# Side-chain preferences of a minibinder against a DUF3168 domain

The starting design is a 76-residue minibinder that lays two helices and their connecting loop against a DUF3168 domain-containing protein from Bacillaceae.

Target sequence: MSLSVKTVYDLLMNDQELGNLMNKDMIFSINVPEDFQKVENAPIICITQISDFQSRFVSNKAFSSEISVQITVWAADLAKIDQFKTRLDTLMGENNWSQYTGMLDRDPTIDLFMLARRYRTTEILNDLSLLKHE

Starting binder: SPEREARLAQLKREFAFSSDLQRRVLRAIAAAEAGEKAGEPDDPFASRNLSLEDLRIALSIIDEDLRDLRRAIREQ

Predicted complex (target, then binder):
């Protein structure tokens, strides 16, 4: 489990408003275990890391990297999906994770709507041994 | 860079997906307003259990997604 996924997982687990919207036992990292992939367990959340991470360099002094996560919500109705969209964007934005893309879909195997929201943050890397001249 | 080109390609695929979904939801809204059913068997948002209110919520989310994707593509 990546540090970014664990950080976001802890953020969601500590949020009381999410606890009012769902059973927090249905928040997973990396994947949803097969036994929980059922309409009766919705709403379900899964947090994944996005592989589009990129490092940046600034003149041998410091550089930054972008870290992205996806939060996927499965829910039975679109009003609930909209509540999760609003709460997740607010919670993530308050913690310096900027929403940048999203997708609404219908899960192909489970009779649930699927909302994917992608968030990114920038970290400044302070270890100069990581700087490279190209 | 290959990584930047892969990100751009993925964003364009997501834009195409959400654009197609927008068109389907708009058609479903128009049919519902006319008292008709959208007839496509593979339409994920055709008038199954979705009210006009639900379709408008979906459209609002999709429109935001398209705006965000346009911006993300432009910023590559």
């Amino acid at each position: 489990m990546s540090l970014s996924v664990k950080t976001v997982y802890d953020l969601l687990m500590n949020d009381q408003e999410l606890g009012n919207l769902m059973n927090k036992d249905m928040i997973f990292s990396i994947n949803v275990p097969e036994d929980f992939q059922k309409v009766e367990n919705a709403p379900i959340i899964c947090i994944t890391q996005i592989s589009d991470f990129q490092s940046r360099f600034v003149s041998n002094k410091a550089f930054s990297s972008e870290i992205s996560v996806q939060i996927t919500v499965w829910a039975a109705d679109l009003a609930k999906i909209d509540q999760f969209k609003t709460r997740l964007d607010t919670l993530m934005g308050e913690n310096n994770w900027s929403q940048y893309t999203g997708m609404l879909d219908r899960d192909p195997t489970i009779d649930l709507f699927m909302l994917a929201r992608r968030y990114r943050t920038t970290e400044i890397l302070n270890d100069l041994s990581l700087l490279k001249h190209e | 860079s290959p990584e930047r080109e892969a990100r751009l390609a993925q964003l364009k695929r997501e834009f195409a997906f959400s654009s197609d979904l927008q068109r389907r939801v708009l058609r479903a809204i128009a049919a519902a307003e006319a008292g008709e059913k959208a007839g496509e068997p593979d339409d994920p948002f055709a008038s199954r259990n979705l009210s006009l209110e639900d379709l408008r919520i979906a459209l609002s989310i999709i429109d935001e997604d398209l705006r965000d994707l346009r911006r993300a593509i432009r910023e590559q």

The binder's first helix rests on the target strand carrying Met103, and its loop covers target Leu104 and Phe113. Its second helix runs between that strand and a target helix bearing Leu78, Asp82 and Lys85. All structures and outcomes here come from computation, with none measured in an assay. Each variant is built on, and compared with, the running best.

## The two helices and their connecting loop

The first variant has arginine in place of Glu3 and alanine in place of Ser18, first-helix residues that only graze target Phe53 and Met103, respectively. Put simply, the pair is predicted to make the binder stick much less tightly. No reliable pose emerges, and such marginal contacts do not explain the loss.

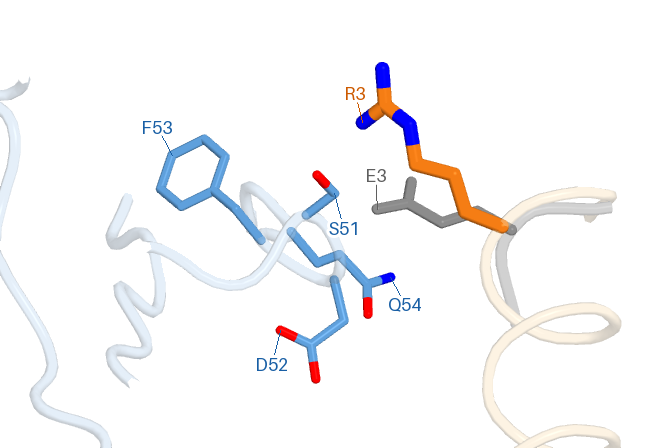
Arginine in place of Glu3, overlaid on the earlier pose near target Asp52, Phe53 and Gln54, with the old side chain gray, the new one orange and target residues blue. The close-ups each come from a single predicted structure, whose polar contacts are dashed; only those that persist from model to model count as bonds in the text.

The next variant puts asparagine in place of Glu3 and tryptophan in place of Ile61, which packs against target Lys85 and Leu104 from the second helix. The predicted consequence is that binding worsens greatly. The binder cannot be placed with confidence. Tryptophan may be too bulky for this space, although the substitution at position 3 could also contribute.

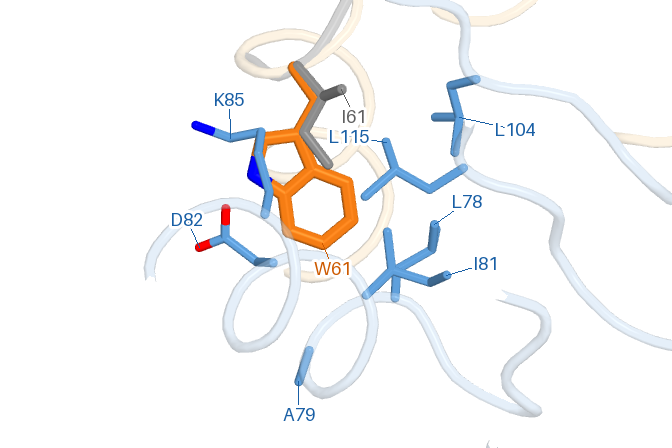
Tryptophan in place of Ile61, overlaid on the earlier pose among target Ile81, Lys85, Leu104 and Leu115.

In the loop, Phe45 lies against target Leu104 and Phe113, and Leu50 also meets Phe113. Methionine in place of each shifts predicted binding very unfavorably. The binder adopts a different pose, with Met45 on target Gly102 and Met103. Met50 lies on target Leu78, Leu104 and Asp105, making a backbone hydrogen bond to the last. Neither covers Phe113, suggesting that the original pair holds the loop in register.

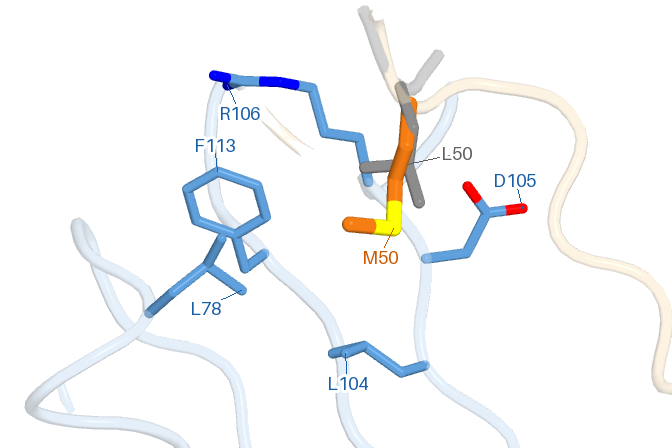
Methionine in place of Leu50 near target Leu78, Leu104, Asp105 and Phe113, with the old binder overlaid on the new pose.

## The middle of the second helix and its surroundings

Phenylalanine in place of Leu21, which brushes target Leu104 from the first helix, is paired with glutamate in place of Ile61. What happens to predicted binding is that it falls steeply. No dependable pose remains. Although target Lys85 is nearby, burying a carboxylate beside Leu104 is probably costly.

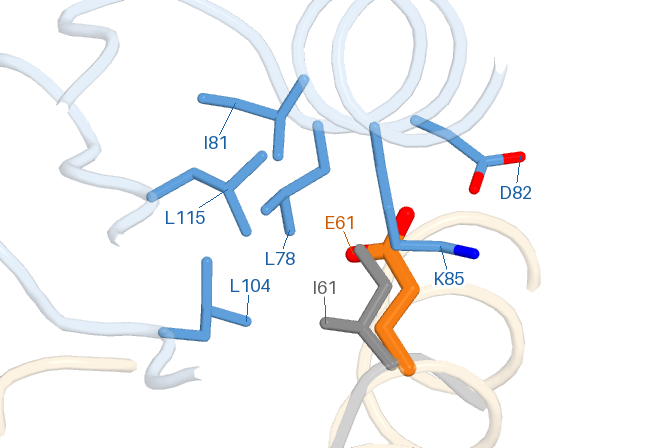
Glutamate in place of Ile61, overlaid on the earlier pose near target Asp82, Lys85 and Leu104.

Glutamate in place of Ile61 returns, now with asparagine in place of Asp65, which lies over target Gly102 and forms a salt bridge with target Arg117. In short, this binder is expected to hold on far less tightly. Its placement is again uncertain. The shared glutamate is a likely cause, though neither variant isolates it.

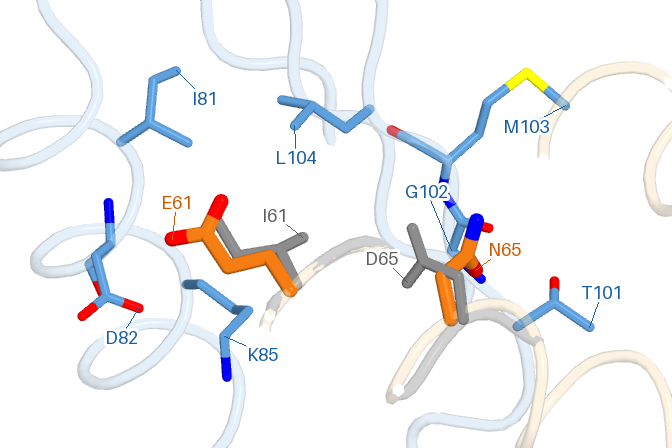
Glutamate in place of Ile61 and asparagine in place of Asp65, overlaid on the earlier pose near target Lys85, Gly102 and Leu104.

Another variant carries threonine in place of Ser18, at the fringe of target Met103, and valine in place of Ile57, which nestles against target Leu78, Ala79 and Asp82. For this pair, modelled binding worsens sharply. There is no trustworthy pose. Valine may underfill the contact, and both new residues favor helices only weakly.

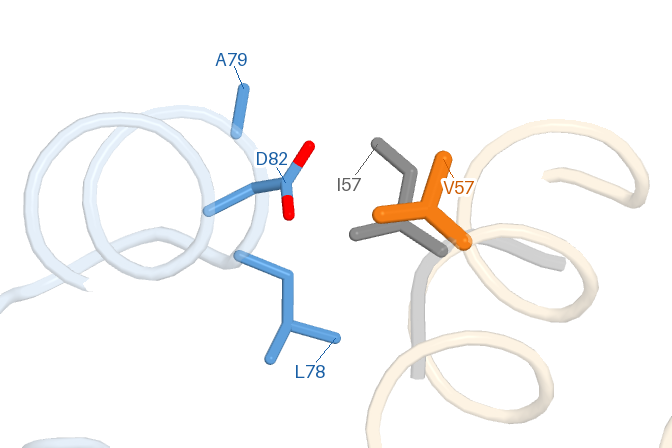
Valine in place of Ile57, overlaid on the earlier pose beside target Leu78, Ala79 and Asp82.

Binder Glu14 rests on target Met103 and pairs with the charge of target Arg118. Isoleucine in place of Glu14 and serine in place of Ile61, when introduced into the running best, shift predicted binding strongly for the worse. The pose is unresolved. Isoleucine cannot form the salt bridge, and serine probably leaves a gap beside target Leu104.

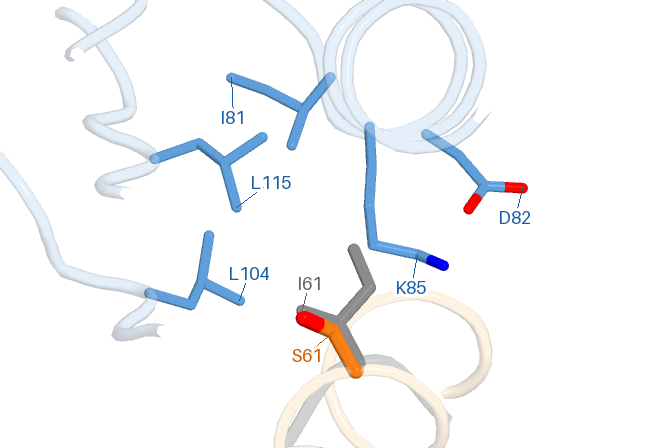
Serine in place of Ile61, overlaid on the earlier pose near target Ile81, Lys85 and Leu104.

With lysine in place of the peripheral Glu3 and phenylalanine in place of Ile61, predicted binding goes far down. No convincing pose is found. A rigid ring may fit poorly between target Lys85 and Leu104, but every variant altering Glu3 has also fared badly, so the cause is ambiguous.

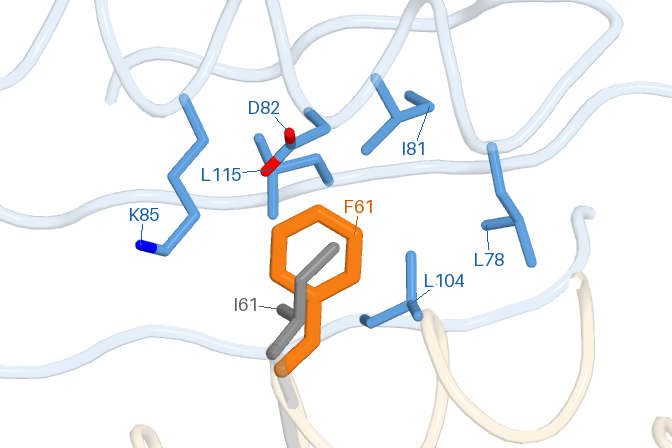
Phenylalanine in place of Ile61 among target Ile81, Lys85, Leu104 and Leu115.

Methionine in place of Phe17, which covers target Met103 and Asp105 from the first helix, comes with leucine in place of Ile61. Put simply, the binder is predicted to stick more tightly, and this variant becomes the running best. Met17 touches only Met103, Leu61 keeps the contacts with target Lys85 and Leu104, and binder Asp65 now also leans on Met103. Leucine presumably fits because it matches isoleucine in size and hydrophobicity, though the gain belongs to the pair.

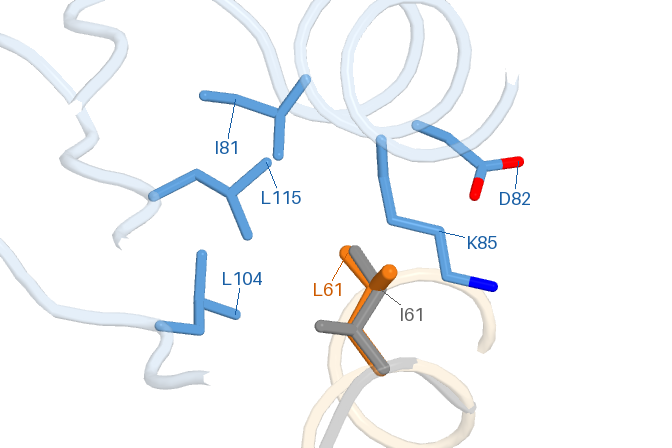
Leucine in place of Ile61 near target Ile81, Lys85, Leu104 and Leu115.

Next, isoleucine in place of Leu61 accompanies asparagine in place of Asp65. Besides meeting target Gly102, Met103 and Arg117, the aspartate now hydrogen-bonds to the backbone of Met103 and Leu104. The computed consequence is that binding improves, and both substitutions are carried forward. Ile61 packs as leucine did, while Asn65 stays on Gly102 and hydrogen-bonds to Arg117, giving up the salt bridge and backbone bonds. Binder Arg48 gains contact with target Phe113, and binder Asp68 with target Tyr100. A neutral amide may be easier to bury here than a carboxylate, which would also point to Glu61 as the problem in the earlier Asn65 variant.

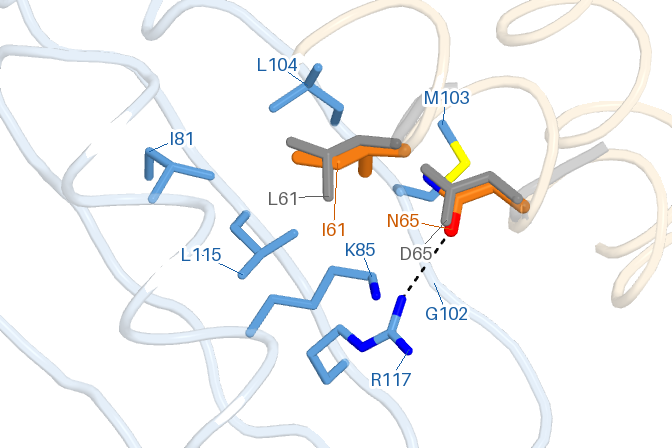
Asparagine in place of Asp65 and isoleucine in place of Leu61, near target Lys85, Gly102, Leu104 and Arg117.

## The flanks of the interface

Farther along the second helix, Asp68 hydrogen-bonds to target Gln99 and touches Tyr100, while Leu69 sits on target Thr101. Serine in place of Asp68 and asparagine in place of Leu69 leave predicted binding about where it was, and the running best is unchanged. Both new residues merely skim the strand, while binder Phe45 gains contact with target Asp105 and Arg106. Either the lost contacts matter little or the loop compensates.

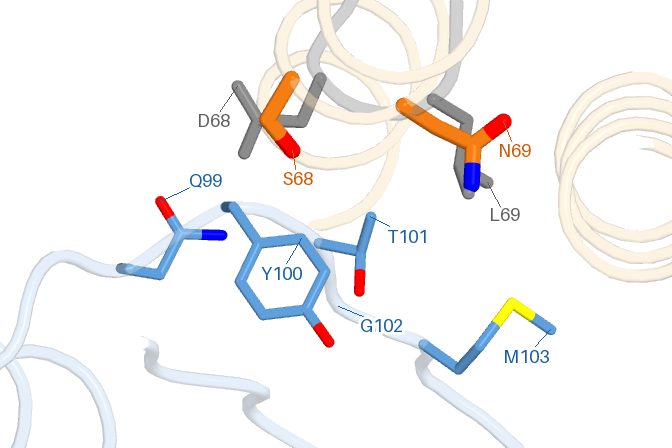
Serine in place of Asp68 and asparagine in place of Leu69, beside target Gln99, Tyr100 and Thr101.

In the loop, Arg48 forms a salt bridge with target Asp111, hydrogen-bonds to the backbone of target Ala76 and lies on Phe113, close to the like-charged target Arg106. With phenylalanine in place of Arg48 and alanine in place of Ile61, expected binding drops heavily. The binder has no well-defined position. Phenylalanine cannot make arginine's polar bonds, and alanine is probably too small to fill the space beside target Leu104.

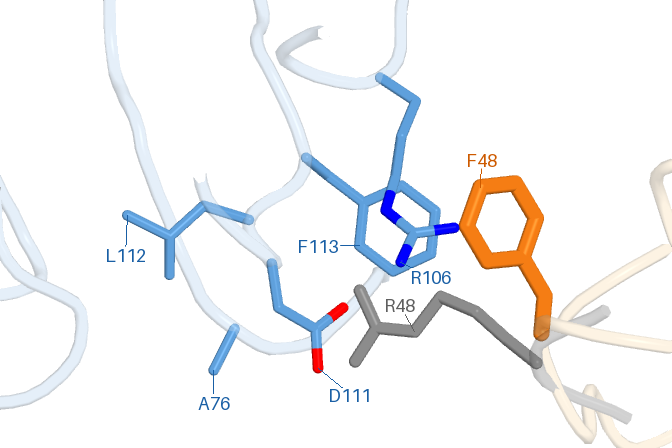
Phenylalanine in place of Arg48, overlaid on the earlier pose near target Ala76, Arg106, Asp111 and Phe113.

Tyrosine in place of Phe45, on target Leu104 and Phe113, is combined with leucine in place of Glu64, which forms salt bridges with target Lys85 and Arg117 despite lying near target Asp89. In brief, the predicted grip is much weaker. Tyr45 retains the packing and adds a hydrogen bond to the backbone of target Asp105, but Leu64 scarcely reaches Lys85. Binder Arg48 also releases target Ala76, Asp111 and Phe113. Losing the Glu64 salt bridges is a plausible cause, although tyrosine may disturb the loop.

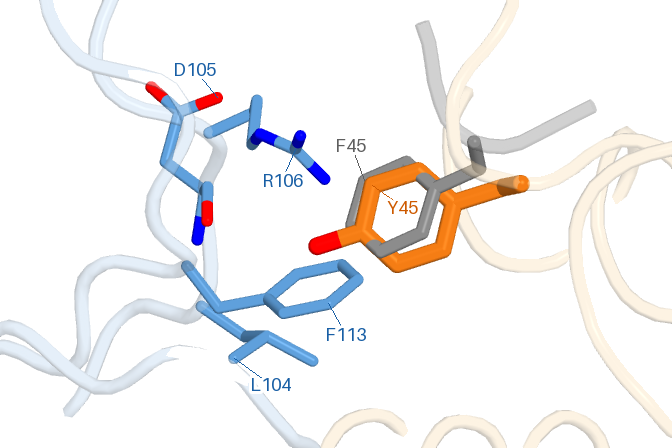
Tyrosine in place of Phe45 near target Leu104, Asp105 and Phe113.

## Contacts along target Met103 and Leu104

Histidine in place of Glu14 comes with phenylalanine in place of Met17. Both old residues touch target Met103, and the glutamate also pairs with target Arg118. Here the predicted result is that binding improves, making this the running best. His14 stays on Met103 without the salt bridge, and Phe17 again spans Met103 and Asp105. Binder Gln10 now hydrogen-bonds to Arg118, binder Arg7 meets target Phe53, and binder Phe45 reaches Asp105. The two rings may cover the methionine more effectively. Arg48 again loses its hold on target Ala76, Asp111 and Phe113, so those contacts appear dispensable.

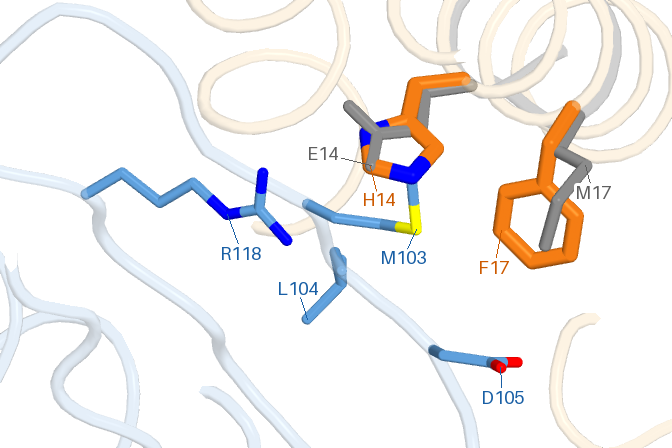
Histidine in place of Glu14 and phenylalanine in place of Met17, near target Met103, Asp105 and Arg118.

Tyrosine in place of that Phe17 and valine in place of Ile61, when placed in the running best, shift modelled binding very unfavorably. Both keep their predecessors' partners, and Tyr17 adds a hydrogen bond to target Asp105. Elsewhere, binder Arg7, Phe45 and Ile57 lose contact with target Phe53, Asp105 and Ala79, respectively. The shorter valine or the added hydroxyl may unsettle the wider fit.

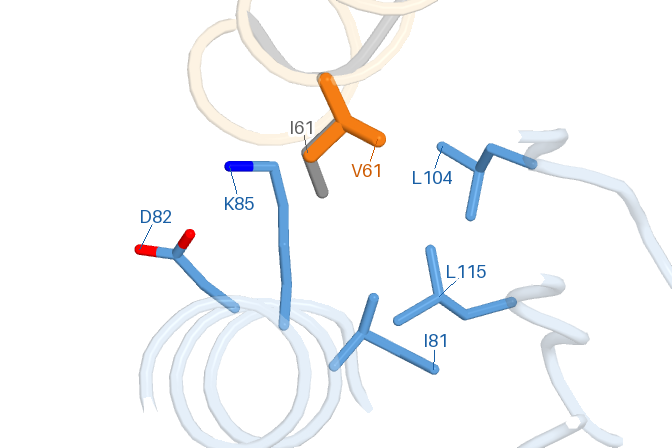
Valine in place of Ile61 near target Ile81, Lys85 and Leu104.

On the second helix, Ile62 packs against target Leu104, and Ala72 just reaches target Thr101. With lysine in place of Ile62 and glutamate in place of Ala72, predicted binding goes down steeply. No credible pose results. A charge against Leu104 seems the likelier cause, though the two substitutions are not separated.

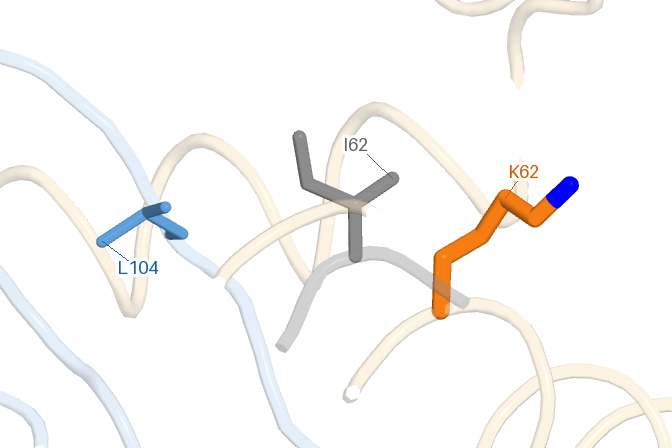
Lysine in place of Ile62, overlaid on the earlier pose beside target Leu104.

## The complex as a whole

The best design overall is the variant that introduces His14 and restores Phe17. It differs from the start only by histidine in place of Glu14 and asparagine in place of Asp65, yet it is predicted to bind far better, with a confidently modelled interface.

Best design: SPEREARLAQLKRHFAFSSDLQRRVLRAIAAAEAGEKAGEPDDPFASRNLSLEDLRIALSIIDENLRDLRRAIREQ

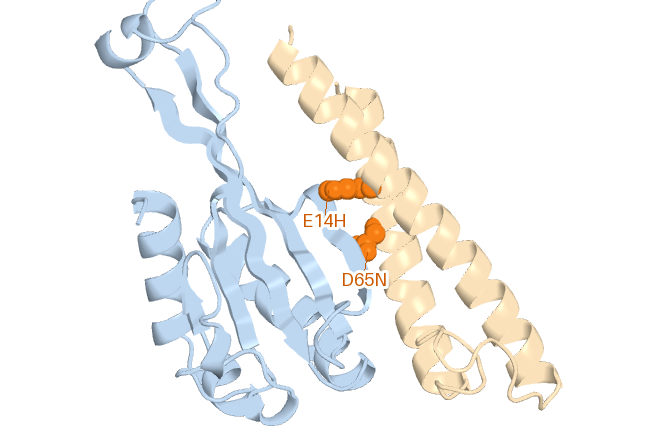
The whole final complex, with the target pale blue, the binder pale orange and the side chains that differ from the start shown as orange spheres.

Because substitutions always come in pairs, preferences at single positions remain inferences. The predictions favor a hydrophobic center over target Leu78, Leu104 and Phe113, supplied by binder Phe45, Leu50, Ile57, Ile61 and Ile62. Position 61 suits isoleucine or leucine, as every variant with a smaller, aromatic or charged residue there fares much worse.

Around this center, the predictions favor histidine at binder position 14 and phenylalanine at 17 over target Met103, although methionine at 17 is tolerated. They also favor glutamate at 64 between target Lys85 and Arg117, and neutral asparagine at 65 over target Gly102. Positions 68 and 69 accept small polar residues. They argue against placing charge on target Leu104, exchanging both loop anchors for methionine, or counting on an added hydrogen bond to make up for lost contacts elsewhere.